The binder covers a surface of SsrA-binding protein from Candidatus Uhrbacteria where several strands and their adjoining loops present a hydrophobic patch bordered by charged side chains, many of them lysines.

Target sequence: MGTLAKNRKAHFNYELLENFEGGLVLSGAEVKAAKRGHINMKGAFLSIVNNELWLKNMHIGKFAPAGKQEDYVPTQNRKVLVKRREIKSLTGKADQKGLTIVPISVYTKGDLVKLGFALAKGKKNHEKRDAIKKRDISRHIQEEMKR

Starting minibinder, 65 residues: PSEIDELFQELYEQKEAAGPDASHSTFVLFSIEVAAKDFGISEDEARAKLKKWAADNGIDYNRGQ

Structure prediction before any mutation:
């Protein structure tokens, strides 16, 4: 009922270390577009700028029935409301090598639009290759056992 | 100022940093939810406290946008 978008490949691309929730500031037109499925989290990430949390590179399509949106930027930065204590924690941890902040889900609770997000560590190429290799090896083992 | 007033102030500052078109209703609703959870009070009580905080700080709780 309330889910507008999910980052379906987050766990494939990242090791998720700690989860958070925030209030996502959207316009009414953006909420309507997102509810029609014109929202895409591919390549989106969060940044802390001047102790403020921003969601970057998330695409929300223009909601044409809303009228005048001539200067609308579908990937414009969007403010995330979060407790100051959590911003301080994220700042300290995000400065560590290899850590990033990634969006997980956009959802509603009543009229409140919420963002689930996580502190995450990128997976190394050999970790991805090992997962693929395990699937290929398992398939080969099953084929050999049939012979 | 009380801990709950400090929470309202910090969330309001974050909302205002998003610019003049930032959703006031997002600030109100998120503040109520967080205050209710963090201070163990009902959302009705958190709403009442937010209304009082807004009045004390010259902020229109019902600001339309």
């Amino acid at each position: 009922m309330g889910t507008l978008a999910k980052n379906r490949k987050a766990h494939f691309n990242y090791e998720l270390l700690e989860n958070f929730e925030g209030g996502l500031v959207l316009s009414g037109a953006e909420v309507k577009a997102a509810k029609r499925g014109h929202i895409n989290m591919k390549g989106a990430f969060l940044s802390i700028v001047n102790n403020e949390l921003w969601l970057k590179n998330m695409h929300i399509g223009k909601f044409a029935p809303a009228g005048k949106q001539e200067d609308y930027v579908p990937t414009q930065n969007r403010k995330v409301l979060v407790k100051r204590r959590e911003i301080k924690s994220l700042t300290g941890k995000a400065d560590q090598k290899g850590l990033t902040i990634v969006p997980i889900s956009v959802y509603t609770k009543g009229d409140l639009v919420k963002l689930g997000f996580a502190l995450a560590k990128g997976k190394k190429n050999h970790e991805k290759r090992d997962a693929i290799k395990k699937r290929d090896i398992s398939r080969h083992i099953q084929e050999e056992m049939k012979r | 100022p009380s801990e709950i007033d400090e929470l309202f102030q910090e969330l309001y500052e974050q909302k205002e940093a998003a610019g003049p078109d930032a959703s006031h209703s997002t600030f109100v609703l998120f503040s109520i939810e967080v205050a209710a959870k963090d201070f163990g009070i009902s959302e009705d009580e958190a709403r009442a406290k937010l209304k009082k905080w807004a009045a004390d700080n010259g902020i229109d709780y019902n600001r339309g946008q």

The binder's first two helices lie across target Val25, Leu81, Val82 and Leu112, with target Lys79, Lys83, Lys109 and Lys114 around them. All structures and effects reported here are computed predictions, not measurements. Each mutant is built from and compared with the current lead, initially the starting design.

## Mutant 1

The model suggests that Lys15Pro/Ala17Thr lowers affinity. In binder helix 1, Pro15 packs on target Glu52, whereas the lysine only grazed Leu81. Thr17 leaves target Glu52 for Trp54 and Lys79, and binder Ala18 loses Lys79. Proline lacks a backbone NH and may distort the helix, which would account for these shifts.

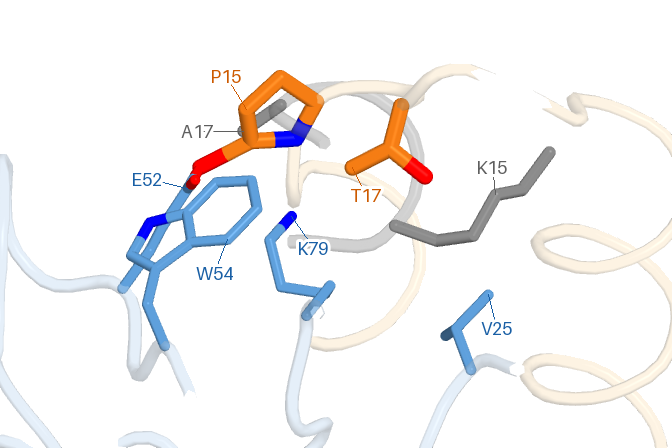
Lys15Pro/Ala17Thr near target Val25, Glu52, Trp54 and Lys79, with the old binder laid onto the new pose (old side chains gray, new orange, target residues blue). The close-ups each come from a single predicted structure, whose polar contacts are dashed; a bond that most other predictions lack is treated as absent in the text.

## Mutant 2

Ala18Gln/Thr26Val probably causes a large loss in affinity. Gln18 in helix 1 adds target Trp54 to its Lys79 contact, and Val26 in helix 2 reaches target Gly23 and Leu81 as well as Val25. The added packing does not explain the loss, although glutamine may be too large for the alanine's site.

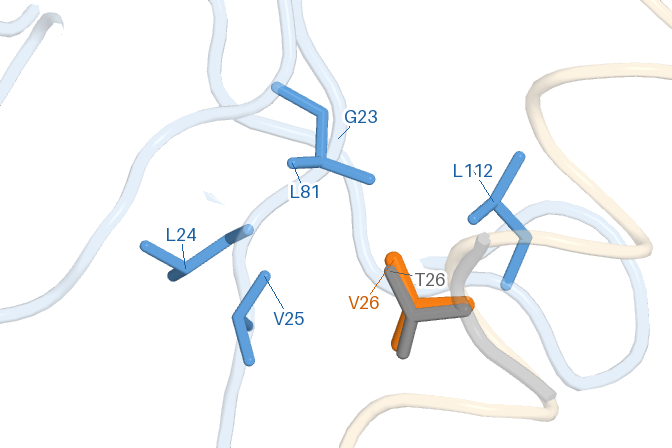
Thr26Val beside target Gly23, Val25 and Leu81.

## Mutant 3

The Gln14Asn/Asp38Ser variant is predicted to bind far less well than the current lead, and no reliable complex emerges. In the lead, binder Gln14 hydrogen-bonds to target Lys79 and the Val82 backbone, while Asp38 in helix 2 forms a salt bridge with target Lys83. Shortening one and neutralizing the other plausibly weakens both helices' hold.

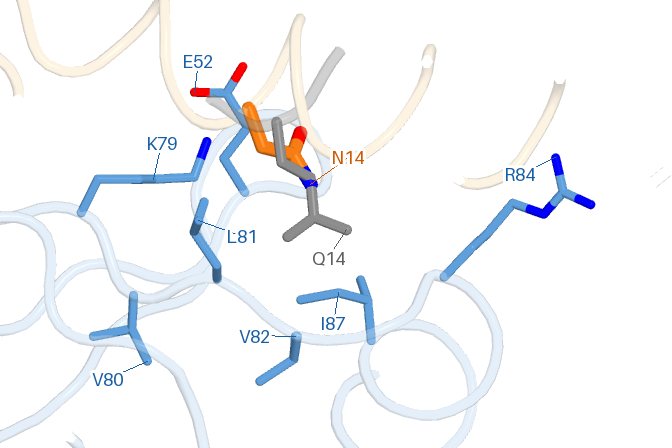
Gln14Asn with target Lys79, Leu81 and Val82.

## Mutant 4

With Gln14Met/Phe27Leu, the complex is likely much looser. Met14 cannot reproduce glutamine's side-chain hydrogen bonds. It bonds to target Lys79 through backbone and packs on Val82, Lys83, Arg84 and Ile87. Binder Leu27 packs on target Leu81, which the phenylalanine hardly reached. The new packing may be a poor substitute for polar bonding at position 14.

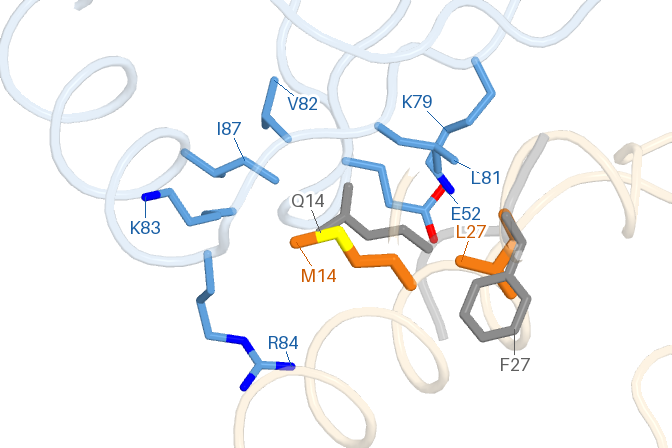
Gln14Met/Phe27Leu with target Lys79, Leu81, Val82, Lys83, Arg84 and Ile87.

## Mutant 5

Leu29Trp/Glu33Gln is expected to hinder binding severely. In helix 2, Trp29 keeps the leucine's contact with target Leu112 but loses Asp111. Gln33 trades salt bridges to target Lys109 and Lys114 for a hydrogen bond to Lys114. Either the bulky ring or the missing charge could be responsible, and a new salt bridge from binder Glu10 to target Arg84 does not compensate.

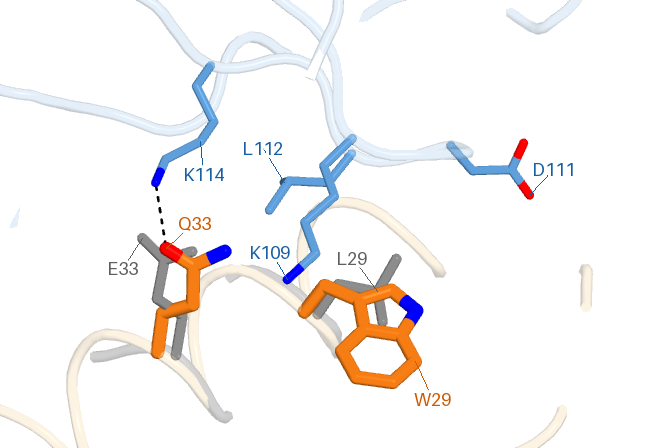
Leu29Trp/Glu33Gln facing target Lys109, Asp111, Leu112 and Lys114.

## Mutant 6

According to the structural model, Leu11Met/Glu33Gln decreases binding. Met11 in helix 1 packs on target Val82 and Lys83, where leucine made little contact, but binder Glu10 loses its hydrogen bond to the target Arg84 backbone. Gln33 touches target Leu112 and bonds to Lys114, again without salt bridges, making that lost pairing a plausible shared cause.

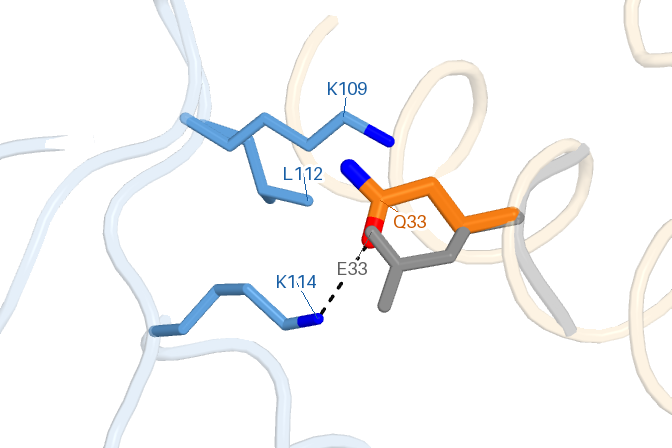
Glu33Gln beside target Lys109, Leu112 and Lys114.

## Mutant 7

The model suggests that Gln14Phe/Asp38Glu leaves affinity far lower, with no dependable pose. Phenylalanine cannot make binder Gln14's hydrogen bonds to target Lys79 and Val82, whereas Glu38 retains the charge that paired with target Lys83. Position 14 is therefore the likelier cause.

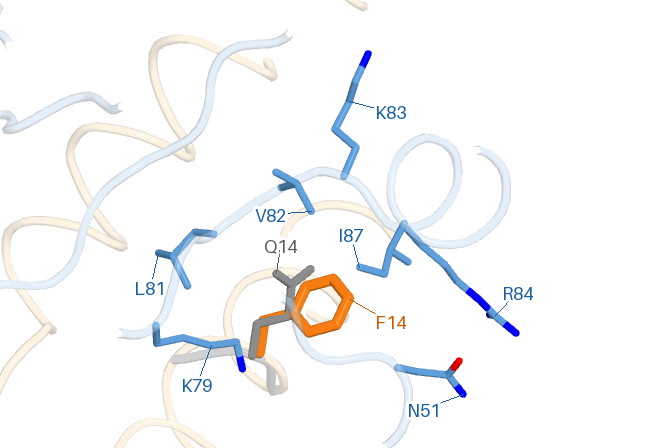
Gln14Phe near target Lys79, Leu81 and Val82.

## Mutant 8

Glu10Trp/Ala17Thr probably brings a gain in affinity, and both mutations enter the current lead. Binder Glu10 contacted only target Arg84. Trp10 packs on Lys83, Arg84 and Ile87 and hydrogen-bonds to the Val82 backbone, a site that seems suited to a broad ring carrying an NH donor.

Thr17 keeps the alanine's packing on target Glu52 and adds hydrogen bonds to Glu52 and Lys79, so Pro15 may have masked its value in mutant 1. Binder Gln14 exchanges its earlier hydrogen bonds for backbone-mediated ones with target Asn51 and Lys79, and binder Lys37 pairs with target Glu21.

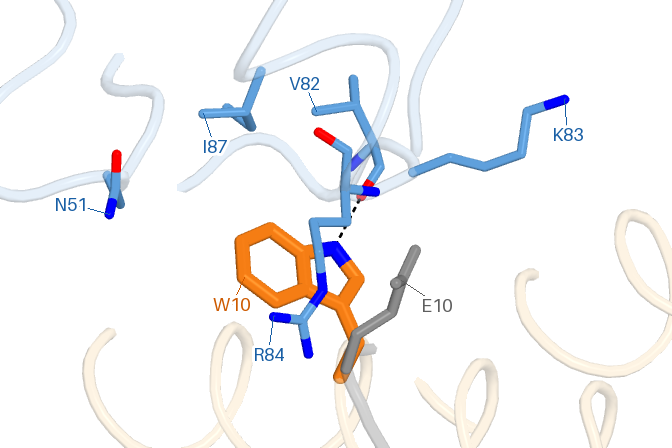
Glu10Trp with target Val82, Lys83, Arg84 and Ile87.

## Mutant 9

The Trp10Glu/Ala54Met variant looks like a weaker binder in the prediction. Glu10 returns to target Arg84, giving up the packing on Lys83 and Ile87, and a new salt bridge from binder Glu13 to Arg84 does not make up the difference. Position 54 in helix 3 has no consistent target contact as either residue, so the loss most likely reflects removal of the tryptophan.

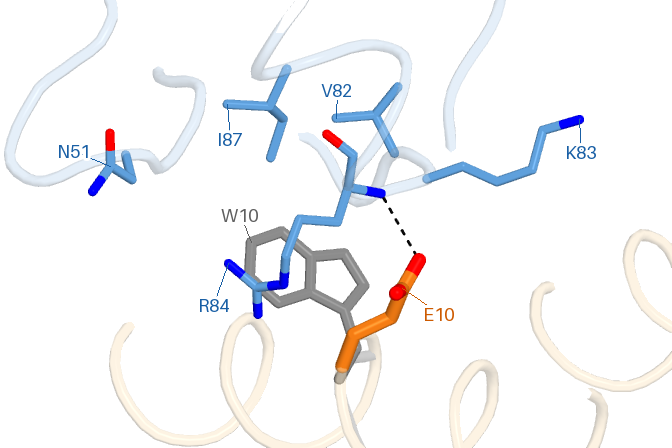
Trp10Glu with target Val82, Lys83, Arg84 and Ile87.

## Mutant 10

The complex bearing Leu29Ala/Phe30Asn is likely far looser, and the model finds no convincing pose. In the lead, binder Phe30 lies over target Gly22, Gly23, Leu81, Val82 and Leu112, with Leu29 covering Asp111 and Leu112. Glycines leave room for a flat ring against the strand, and the smaller replacements presumably strip out this hydrophobic core.

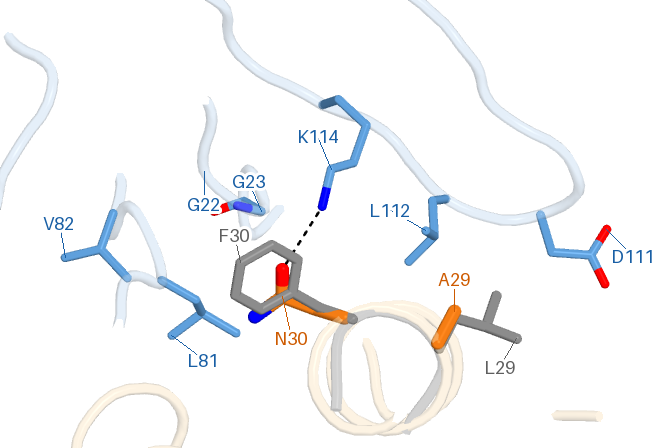
Leu29Ala/Phe30Asn over target Gly22, Gly23, Leu81, Val82, Asp111 and Leu112.

## Mutant 11

Lys15Phe/Ser23Leu is predicted to help binding, and the current lead takes on both mutations. Phe15 extends the lysine's packing on target Leu81 to Val25 and removes a positive charge near a lysine-rich surface. In the binder loop between helices 1 and 2, Leu23 keeps the backbone-to-backbone hydrogen bond with target Leu26 and adds packing on Ser27 and Gly28. Either may drive the gain, which comes despite binder Lys37 losing its salt bridge to target Glu21.

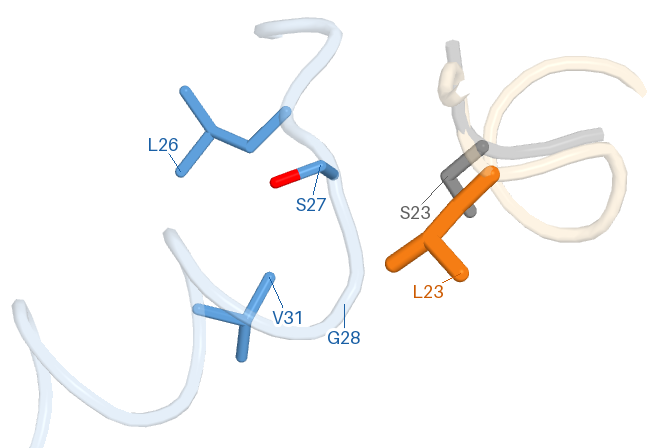
Ser23Leu along target Leu26, Ser27 and Gly28.

## Mutant 12

According to the model, Leu11Ala/Ala18Lys sharply decreases binding and leaves the pose unresolved. Binder Leu11 had little target contact, though it may support the binder's fold. Ala18 sat against target Val25 and Lys79, where a lysine would add bulk and like charge. Together with mutant 2, this suggests that position 18 needs to be small.

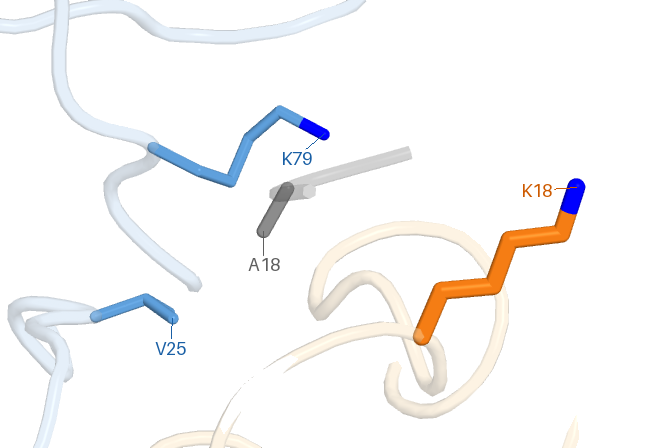
Ala18Lys near target Val25 and Lys79, with the variant laid onto the earlier design's pose.

## Mutant 13

The model suggests that Thr17Tyr/Glu33Gln greatly reduces affinity. Tyr17 packs on target Glu52 and Trp54 but loses the threonine's hydrogen bonds to Glu52 and Lys79, and binder Phe15 loses target Leu81. Gln33 again replaces two salt bridges with a hydrogen bond to target Lys114. Both sites give up polar interactions, so the loss cannot be assigned to one.

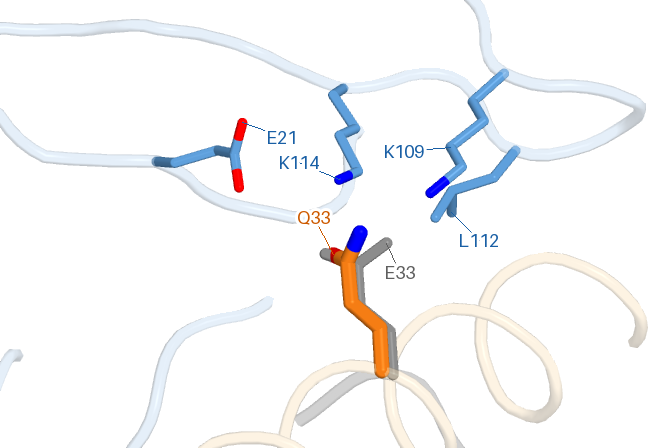
Glu33Gln among target Glu21, Lys109 and Lys114.

## Mutant 14

Gln14Arg/Ala22Glu probably costs affinity. Arg14 keeps the backbone hydrogen bond with target Lys79 and adds one to the Asn51 backbone, but binder Thr17 and Ala18 lose packing, perhaps displaced by the longer side chain. In the loop, Glu22 packs on target Val25 and Leu26, which alanine only brushed, but approaches the like-charged Glu30.

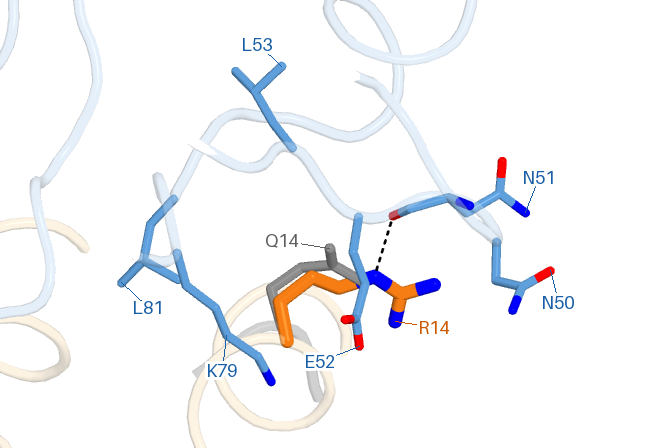
Gln14Arg with target Asn51, Glu52 and Lys79.

## Mutant 15

The Asp21Gln/Glu33Tyr variant is predicted to bind about as well as the current lead and is not carried forward. Binder loop position 21 stays at the fringe of target Leu26 to Gly28. Tyr33 gives up both salt bridges but packs on and hydrogen-bonds to target Glu21, which formerly faced a like charge. Binder Glu43 takes over the pairing with target Lys109. These replacements may explain why tyrosine is tolerated where the glutamine mutants fare poorly.

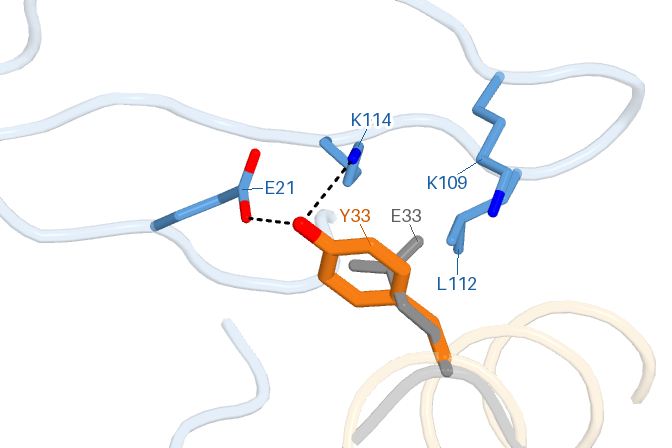
Glu33Tyr among target Glu21, Lys109 and Lys114.

## Mutant 16

With Leu7Tyr/Ala22Phe, the complex is likely much looser. Both replace marginal contacts with packing, Tyr7 in helix 1 on target Lys83 and Phe22 on target Val25, Leu26 and Ser27. However, binder Trp10 loses its hydrogen bond to the target Val82 backbone. The added rings may unseat helix 1, though the contacts only partly explain so large a loss.

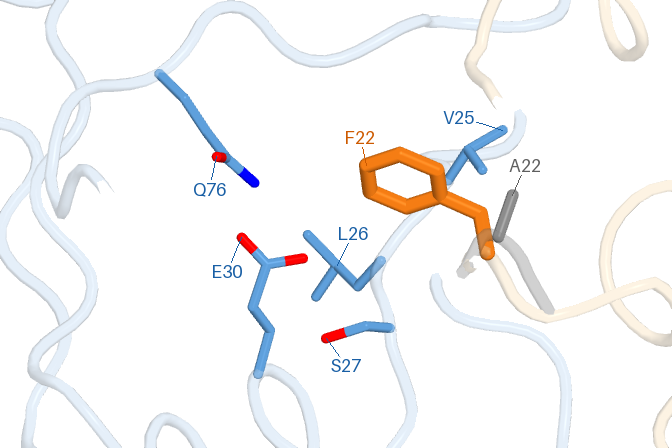
Ala22Phe against target Val25, Leu26 and Ser27.

## Mutant 17

Gln14Glu/Asp38Glu is expected to be binding-neutral, and the current lead is unchanged. Glu14, similar in shape to glutamine, keeps the backbone hydrogen bond with target Lys79 and packs against that residue. Glu38 forms salt bridges with target Lys83 and Arg85, while binder Thr17 loses its bond to target Glu52. Tolerance of Glu38 here supports Phe14 as the problem in mutant 7, although the lead has since changed.

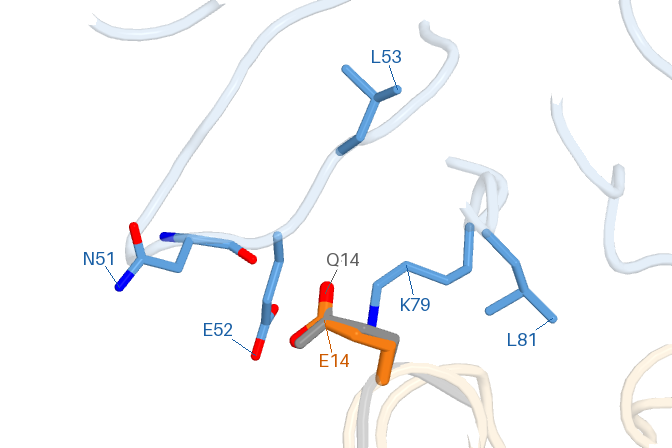
Gln14Glu with target Asn51, Glu52 and Lys79.

## Mutant 18

According to the structural model, Leu11Tyr/Phe15Leu decreases binding. Tyr11 packs on target Leu81, Val82 and Lys83 and hydrogen-bonds to the Lys83 backbone, but Leu15 scarcely reaches target Val25 and Leu81. Binder Phe30 also loses target Val82, and Asp38 its packing on Lys83. The smaller residue at 15, crowding by the tyrosine, or both may be responsible.

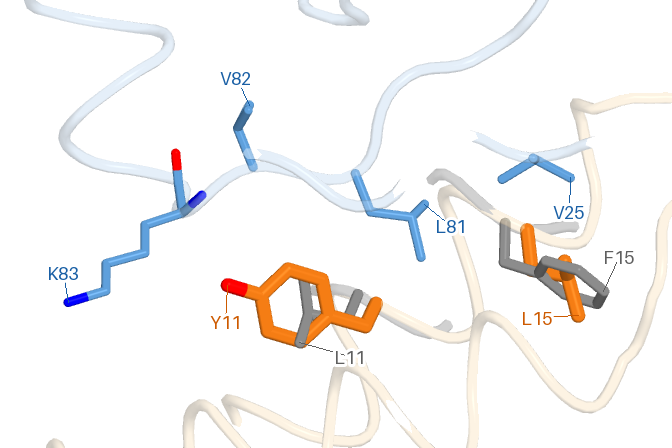
Leu11Tyr/Phe15Leu over target Val25, Leu81, Val82 and Lys83.

## Final design

The best design is mutant 11, which carries Glu10Trp/Lys15Phe/Ala17Thr/Ser23Leu. It is predicted to bind far better than the starting design, with a confidently modelled interface.

Final sequence: PSEIDELFQWLYEQFETAGPDALHSTFVLFSIEVAAKDFGISEDEARAKLKKWAADNGIDYNRGQ

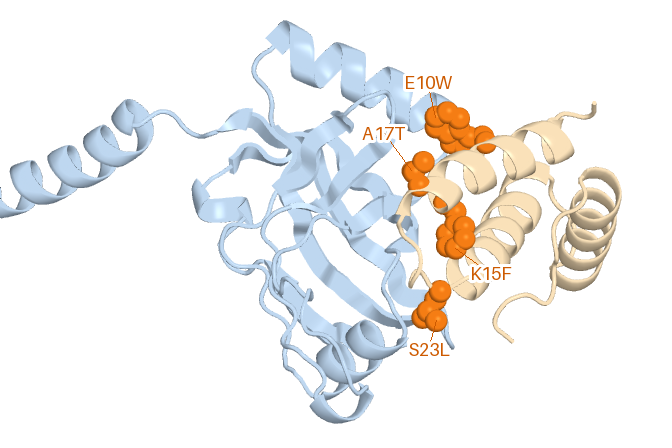
The final complex, with the target pale blue, the binder pale orange and side chains that differ from the start as orange spheres.

## What the predictions favor

Because mutations come in pairs, preferences at single positions are inferences. The predictions favor a hydrophobic center, with binder Phe30 over target Gly22, Gly23, Leu81, Val82 and Leu112, Leu29 beside it, and Phe15 spanning target Val25 and Leu81. Binder Trp10 adds packing around target Ile87 and a bond to the Val82 backbone, while Leu23 covers target Ser27 and Gly28.

Near target Lys79, compact or polar residues are preferred: glutamine or glutamate at binder position 14, threonine at 17 and alanine at 18. An acid at 38 suits target Lys83. Position 33 takes glutamate for target Lys109 and Lys114, or tyrosine for Glu21.

The predictions disfavor proline within helix 1, shrinking 29 and 30 together, glutamine at 33, hydrophobic or basic residues at 14, and added bulk at 17 or 18. Mutants that enlarge the marginal positions 7, 11 or 22 gain contacts yet lose predicted affinity, so extra packing alone is a poor guide on this surface.